Client: A phenylalanine on one of the target's loops catches my eye. What surrounds it, and how does the nanobody meet it?

The target, a PucR family transcriptional regulator from an Acidimicrobiia bacterium: MLGGIIEYDERKDGRLLETLRVYFEANCSQQDAADQLFVHHKTVRYRLTRIEELSGLDLSKHEDRINLDLALKVQSVMDVLAAGV

The starting nanobody, numbered sequentially along its chain: QVQLVESGGGLVQAGGSLTLSCVASGRTSSIRDMGWFRQAPGKEREFVAAIDLRTGDLNYADSVKGRFTISRDDAKNTVYLQMNSLKPEETAVYYCAARVVYREGGLVIRKNYWGQGTQVTVSS

Folding the sequences together gives this model.
């Protein structure tokens, strides 16, 4: 689910995964996410489209938003465990 | 803890130029992005320009693209906003902002810091 996004970010030194996290934290507001990320709102829109393409999911759909947000939370737990804390 | 100090604001005639500076101090190694927002009286604060300090990527609002240039001096922890061809509607308080991202105990912490603002007034 997140694999294509993570690979893109590593290969392109991109910020898709961070953008997705901030988007959900901003209650799915593209403008609020853009303000928090210090980018134009069109940049957030572009990155969300890339996220949909790479994940195969549709952010306009509630189930897909839930699944992506859950995947992000699982990834965060995995990162904490790998850090040995 | 990041502190931001703006300078360079003032009064300029329409069509004129002005350069804003922002010096960061404190925990500056955790700063991911620095940039500028502005707020005109009675309006919401709006994004102007930012630079990703890790990649050098630049972001501009459409209204300023081609006229404003953001740049940095890493040795001084300073970000500049060169504003050319200024318009009266760009009269506002300009705020320097920093987006900080760091890890503490395995958790990712994200915080934004703001300067006090500097007034830019563009007279017609």
């Amino acid at each position: 689910m997140l694999g294509g996004i993570i690979e893109y970010d590593e290969r392109k030194d991109g910020r898709l995964l961070e953008t997705l996290r901030v988007y959900f934290e901003a209650n799915c507001s593209q403008q609020d996410a853009a303000d928090q990320l210090f980018v134009h709102h069109k940049t957030v829109r572009y990155r969300l489209t890339r996220i949909e393409e790479l994940s195969g999911l549709d952010l306009s759909k509630h189930e897909d938003r839930i699944n992506l947000d859950l995947a992000l939370k699982v990834q965060s737990v995995m990162d904490v465990l790998a850090a040995g804390v | 803890q990041v502190q931001l100090v703006e300078s360079g604001g003032g009064l300029v005639q329409a069509g004129g130029s002005l350069t804003l500076s922002c010096v960061a101090s404190g925990r500056t190694s955790s700063i991911r992005d620095m940039g500028w927002f502005r707020q005109a009286p009675g309006k919401e604060r709006e994004f102007v320009a930012a630079i990703d300090l890790r990649t050098g990527d630049l972001n501009y609002a459409d209204s300023v693209k081609g006229r404003f240039t953001i740049s940095r001096d890493d040795a001084k922890n300073t970000v500049y906003l060169q504003m050319n061809s200024l318009k009266p509607e760009e009269t506002a308080v300009y705020y320097c902002a920093a987006r900080v991202v760091y890890r503490e105990g395995g958790l990712v912490i994200r915080k934004n810091y703001w300067g006090q603002g500097t007034q830019v007034t563009v007279s017609s």

Consultant: Every structure and binding effect here is a computed estimate, still needing confirmation by experiment. That residue is the target's Phe38, and the binder surrounds it with side chains including Phe37, Phe47, Ala50 and Ala97. Nearby lies a charged patch, where the target's Arg15 pairs with binder Asp33 and Asp52, its Glu18 with Arg32 and Arg99, and its Asp13 with Arg54.

Client: What does A50V/R99K do in the first round?

Consultant: The predicted effect is strongly negative. In the starting binder, Ala50 of CDR2 touches the target's Phe38, while Arg99 of CDR3 pairs with Glu18 and lies against Leu37 and Phe38. The variant has no reliable placement. Valine may crowd the ring, or lysine may substitute poorly, but the effects cannot be separated.

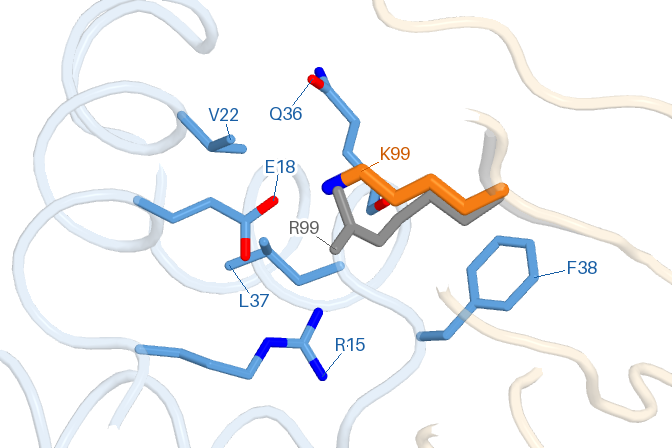
R99K laid onto the earlier pose near target Arg15, Glu18 and Phe38, with the old side chain gray, the new one orange and target residues blue. Throughout, dashed lines are the polar contacts of just the one model drawn; only those that persist from model to model count as bonds in the text.

Client: And R32F/A50S?

Consultant: It ranks lower, and its binding geometry is uncertain. Phenylalanine in CDR1 cannot keep Arg32's salt bridge to the target's Glu18, and serine puts a hydroxyl where a methyl met the target's Phe38. Either could be responsible.

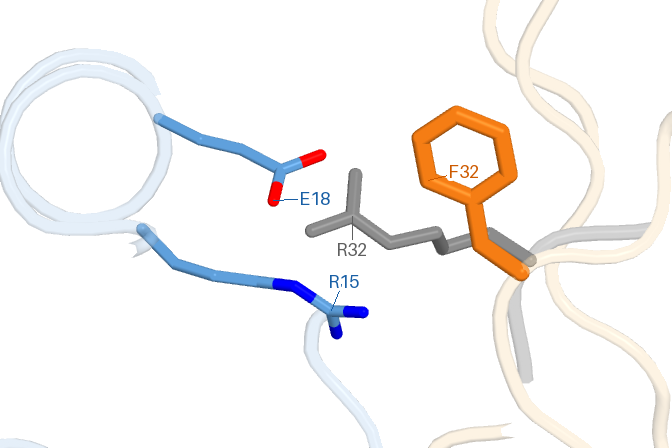
R32F beside target Arg15 and Glu18.

Client: What about T55G, in CDR2?

Consultant: The rank is about the same. The binder's Thr55 only grazes the target's Asp13, and glycine makes no lasting contact, so there seems little to lose. The edit is not kept.

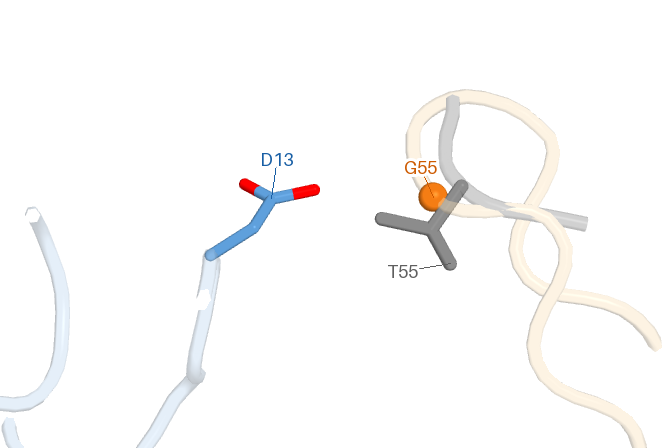
T55G near target Asp13.

Client: How does R99W fare?

Consultant: It is expected to reduce affinity. Tryptophan gives up the charge pairing with the target's Glu18, and no dependable pose emerges. Its broad, rigid ring may be hard to fit beside the target's Leu37 and Phe38.

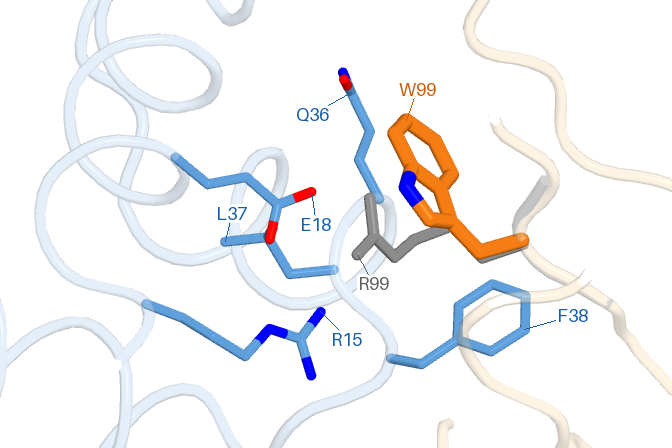
R99W laid onto the earlier pose near target Glu18, Leu37 and Phe38.

Client: What happens with R32S/D33G?

Consultant: The modelled interaction gets much weaker, with no clear docking. These CDR1 edits remove salt bridges to the target's Glu18 and Arg15, along with Asp33's contact with its Phe38. Stripping both charges together plausibly unsettles the loop's hold on that patch.

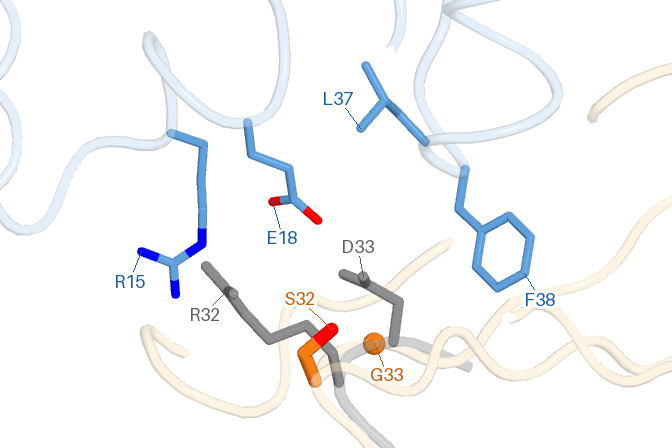
D33G and R32S near target Arg15, Glu18, Leu37 and Phe38.

Client: And G106F, in CDR3?

Consultant: The predicted effect is neutral. Glycine brushes the target's Val80 and Val85, whereas phenylalanine rests against Val80. That hydrophobic contact brings no evident benefit, so the starting design remains the running best.

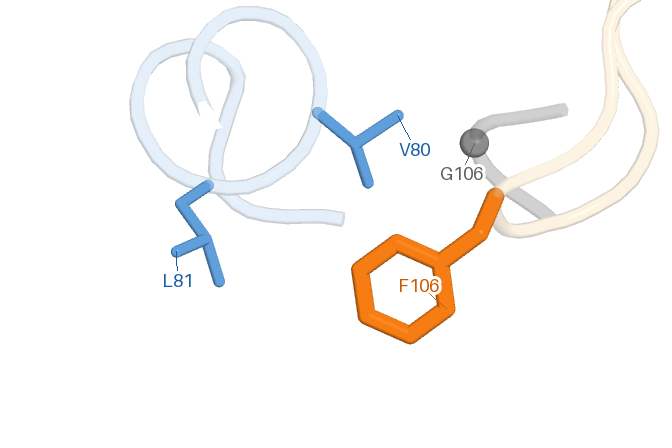
G106F near target Val80 and Leu81, with the old binder laid onto the new pose.

Client: What does R99Q give?

Consultant: It ranks about level and is not adopted. Glutamine loses the salt bridge to the target's Glu18, but stays against Phe38 and hydrogen-bonds to the backbone of Gln36. It also takes a positive charge away from the target's Arg15, so gains and losses may cancel.

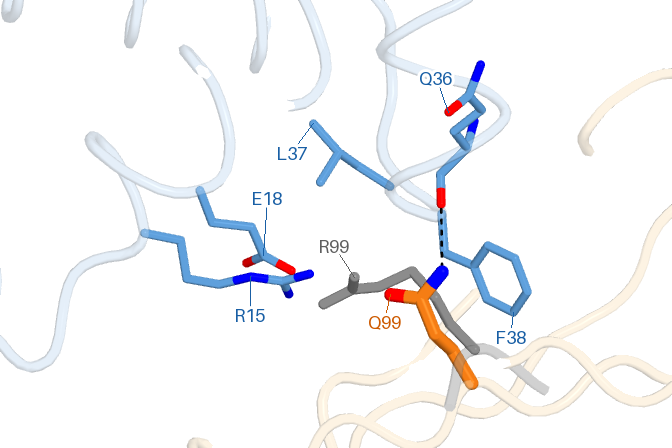
R99Q among target Arg15, Glu18, Gln36 and Phe38.

Client: How about D33H?

Consultant: Here the predicted effect is negative, and the complex cannot be placed with confidence. The binder's Asp33 pairs with the target's Arg15 and touches Phe38. Histidine is larger and has no negative charge, which suggests that a compact acid suits this spot.

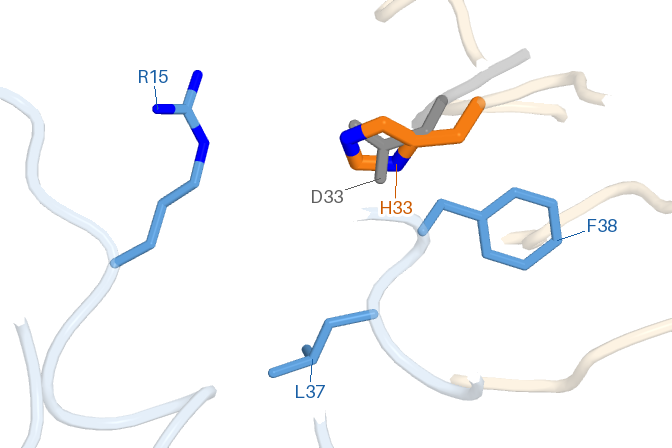
D33H near target Arg15, Leu37 and Phe38.

Client: What comes of V108P/K111E?

Consultant: The pair is expected to enhance affinity and becomes the running best. Neither CDR3 position holds a steady target contact before or after. Elsewhere, binder Arg99 gains a hydrogen bond to the target's Gln36 backbone, and Arg103 a salt bridge to its Asp79. Proline's stiffness or the charge reversal may reposition the loop, but neither edit can be credited alone.

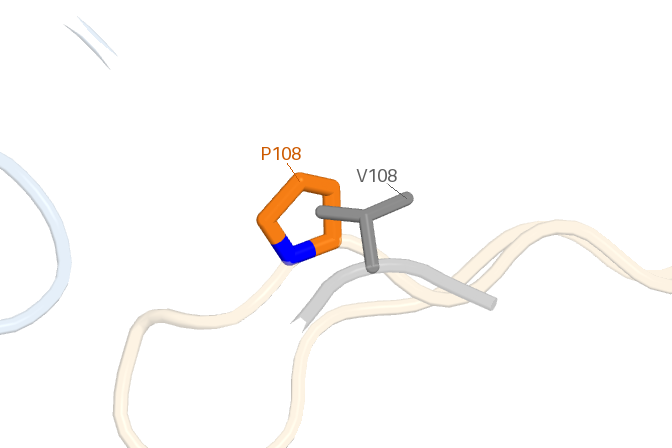
V108P, with no target residue close enough to be drawn.

Client: On that background, what does D52S do?

Consultant: The modelled interaction gets weaker. In CDR2, a salt bridge to the target's Arg15 becomes a hydrogen bond, and binder Arg99 loses its bond to the target's Gln36 backbone. A neutral hydroxyl seems a poor replacement for a carboxylate facing arginine.

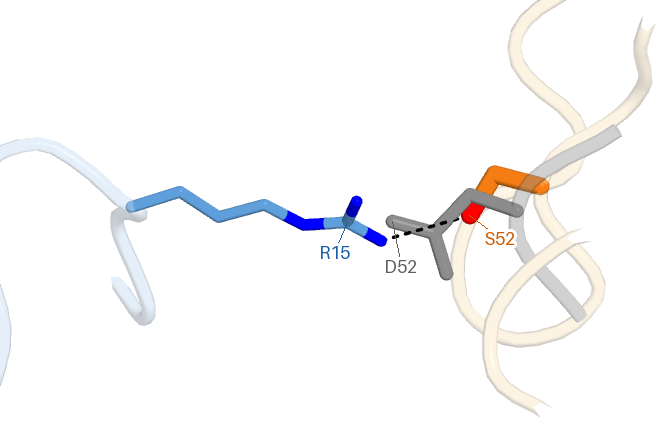
D52S beside target Arg15.

Client: And D52M/R99E?

Consultant: That ranks far lower, with no trustworthy pose. Methionine removes an acidic partner of the target's Arg15, while glutamate puts a negative charge where arginine paired with the target's Glu18. Both changes look unfavorable, though their shares are unknown.

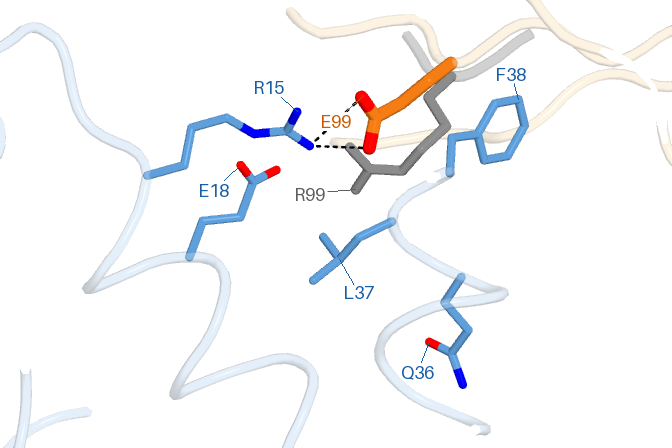
R99E near target Arg15, Glu18 and Phe38.

Client: What is the outcome for R103L?

Consultant: Affinity is predicted to fall. Arg103 in CDR3 forms a salt bridge with the target's Asp79, whereas leucine finds no stable contact. Binder Arg103 and Arg110 both stop crowding the target's positive Arg21, but in this pose that relief apparently does not repay the lost pairing.

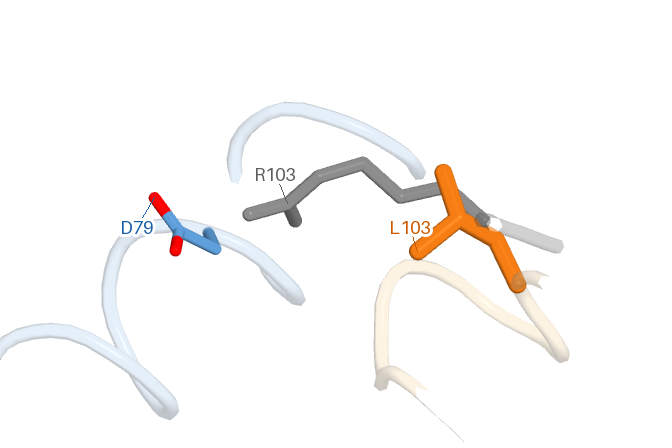
R103L near target Asp79.

Client: How does R54L/R110K compare?

Consultant: Its predicted effect is strongly negative, and the binder's placement becomes uncertain. Leucine cannot reproduce Arg54's salt bridge to the target's Asp13. Lysine keeps the charge with which Arg110 meets the target's Glu25, but offers fewer hydrogen-bonding options. Neither edit is tested alone.

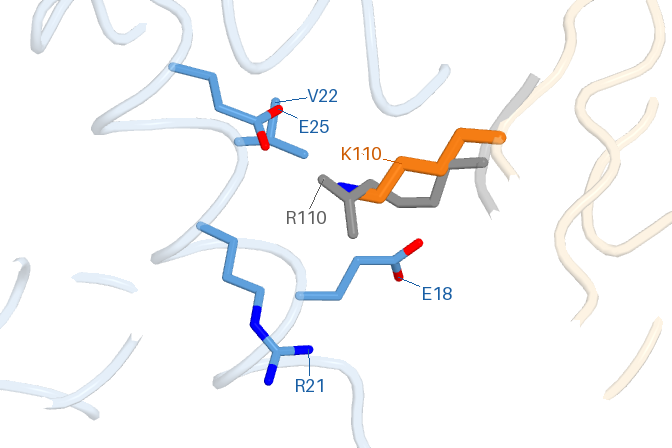
R110K near target Glu18, Arg21, Val22 and Glu25.

Client: What about N59Q, in CDR2?

Consultant: The modelled interaction gets much stronger, making this the running best. Like asparagine, glutamine lies against the target's Val39 and hydrogen-bonds to the His40 backbone, but it also bonds to Thr43. The extra methylene probably lets the amide reach that partner without giving up the others. Binder Asn112 also gains a hydrogen bond to the target's Gln36 backbone.

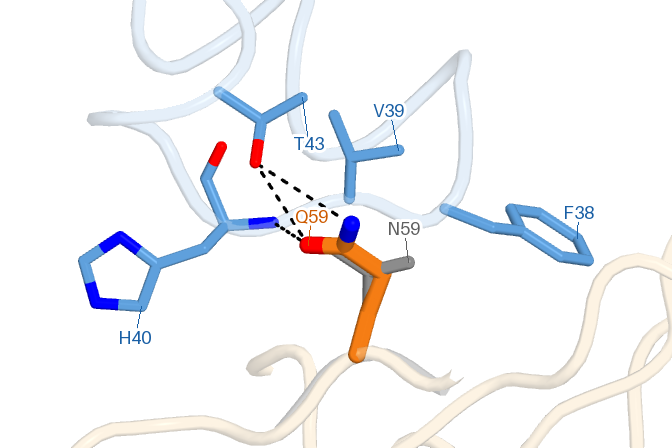
N59Q beside target Phe38, Val39, His40 and Thr43.

Client: And R99A?

Consultant: It ranks higher and takes over as the running best. Alanine keeps only the contact with the target's Phe38, giving up those with Glu18, Gln36 and Leu37 but also ending the repulsion from Arg15. The pose shifts: binder Val101 settles against the target's Glu18, and Asp33 touches Phe38 while coming close to Glu18's like charge. Binder Arg103 loses its bridge to the target's Asp79, and both it and Arg110 leave the target's Arg21.

A small side chain may make room for this arrangement, which would fit glutamine's indifferent result and the poor showing of larger replacements, although those come from earlier backgrounds.

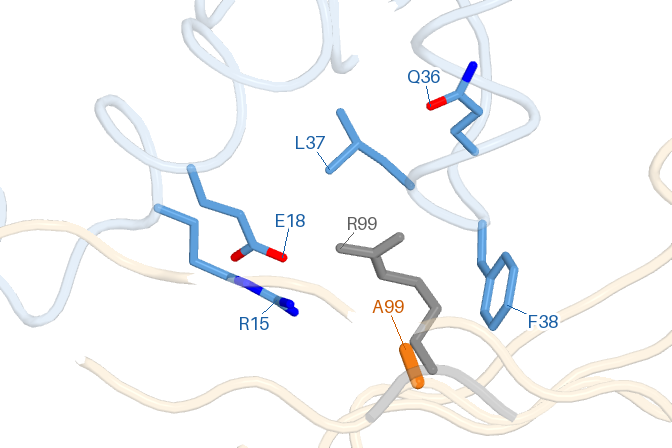
R99A near target Arg15, Glu18, Gln36, Leu37 and Phe38.

Client: What does I109F do?

Consultant: Predicted affinity is essentially unchanged, so it is left out. In CDR3, isoleucine skims the target's Arg21, while phenylalanine leans against it. Binder Trp114 gains contact with the target's Phe38, but Gly106 loses a backbone hydrogen bond to its Asp79, perhaps an even trade.

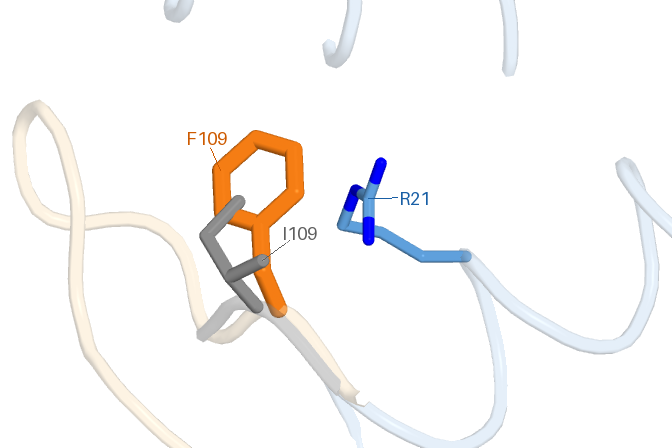
I109F beside target Arg21.

Client: And L107M?

Consultant: The ranking hardly moves, and leucine stays. Leu107 in CDR3 sits against the target's Leu17, Gln75 and Ser76. Flexible methionine extends to Arg21 and Leu72 as well, and binder Trp114 meets the target's Phe38. The contacts don't explain why this wider coverage brings no gain.

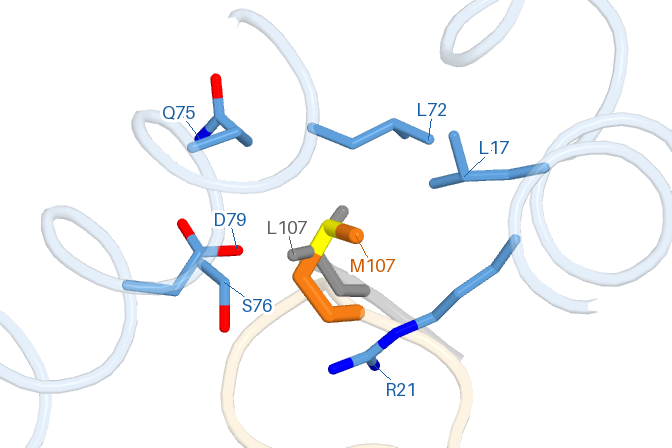
L107M among target Leu17, Arg21, Leu72, Gln75, Ser76 and Asp79.

Client: Which design comes out best overall?

Consultant: The one carrying N59Q/R99A/V108P/K111E. It ranks far higher than the start, and its interface is predicted with confidence.

Its sequence: QVQLVESGGGLVQAGGSLTLSCVASGRTSSIRDMGWFRQAPGKEREFVAAIDLRTGDLQYADSVKGRFTISRDDAKNTVYLQMNSLKPEETAVYYCAAAVVYREGGLPIRENYWGQGTQVTVSS

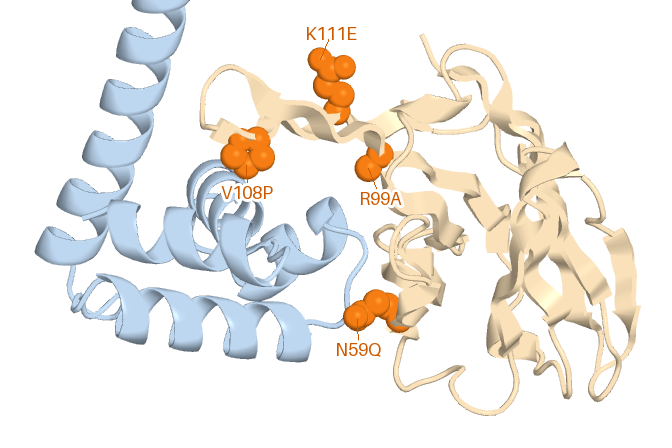
The whole final complex, with the target pale blue, the binder pale orange and side chains that differ from the start as orange spheres.

Client: So what does this target want from a binder?

Consultant: The predictions favor a close fit around the target's Phe38, combining the binder's aromatic Phe37 and Phe47 with small alanines at 50, 97 and 99. Beside it, they favor glutamine at binder position 59, an amide long enough to reach the target's Thr43 as well as its His40 backbone.

The target's Arg15 is best met by acids at binder positions 33 and 52. Binder Arg54 pairs with the target's Asp13, and in the final pose Arg110 pairs with its Glu18 and bonds to the Gln36 and Leu37 backbone, though neither arginine is changed alone. In that pose, binder Leu107 and Pro108 cover the target's Leu17, and proline is favored together with Glu111.

The predictions argue against removing the acids that face the target's Arg15, and against a bulky aromatic at binder position 99. Extra hydrophobic contact at binder positions 106, 107 and 109 brings no expected gain. Salt bridges need judging in their own pose, since the best design does without those that binder positions 99 and 103 once made.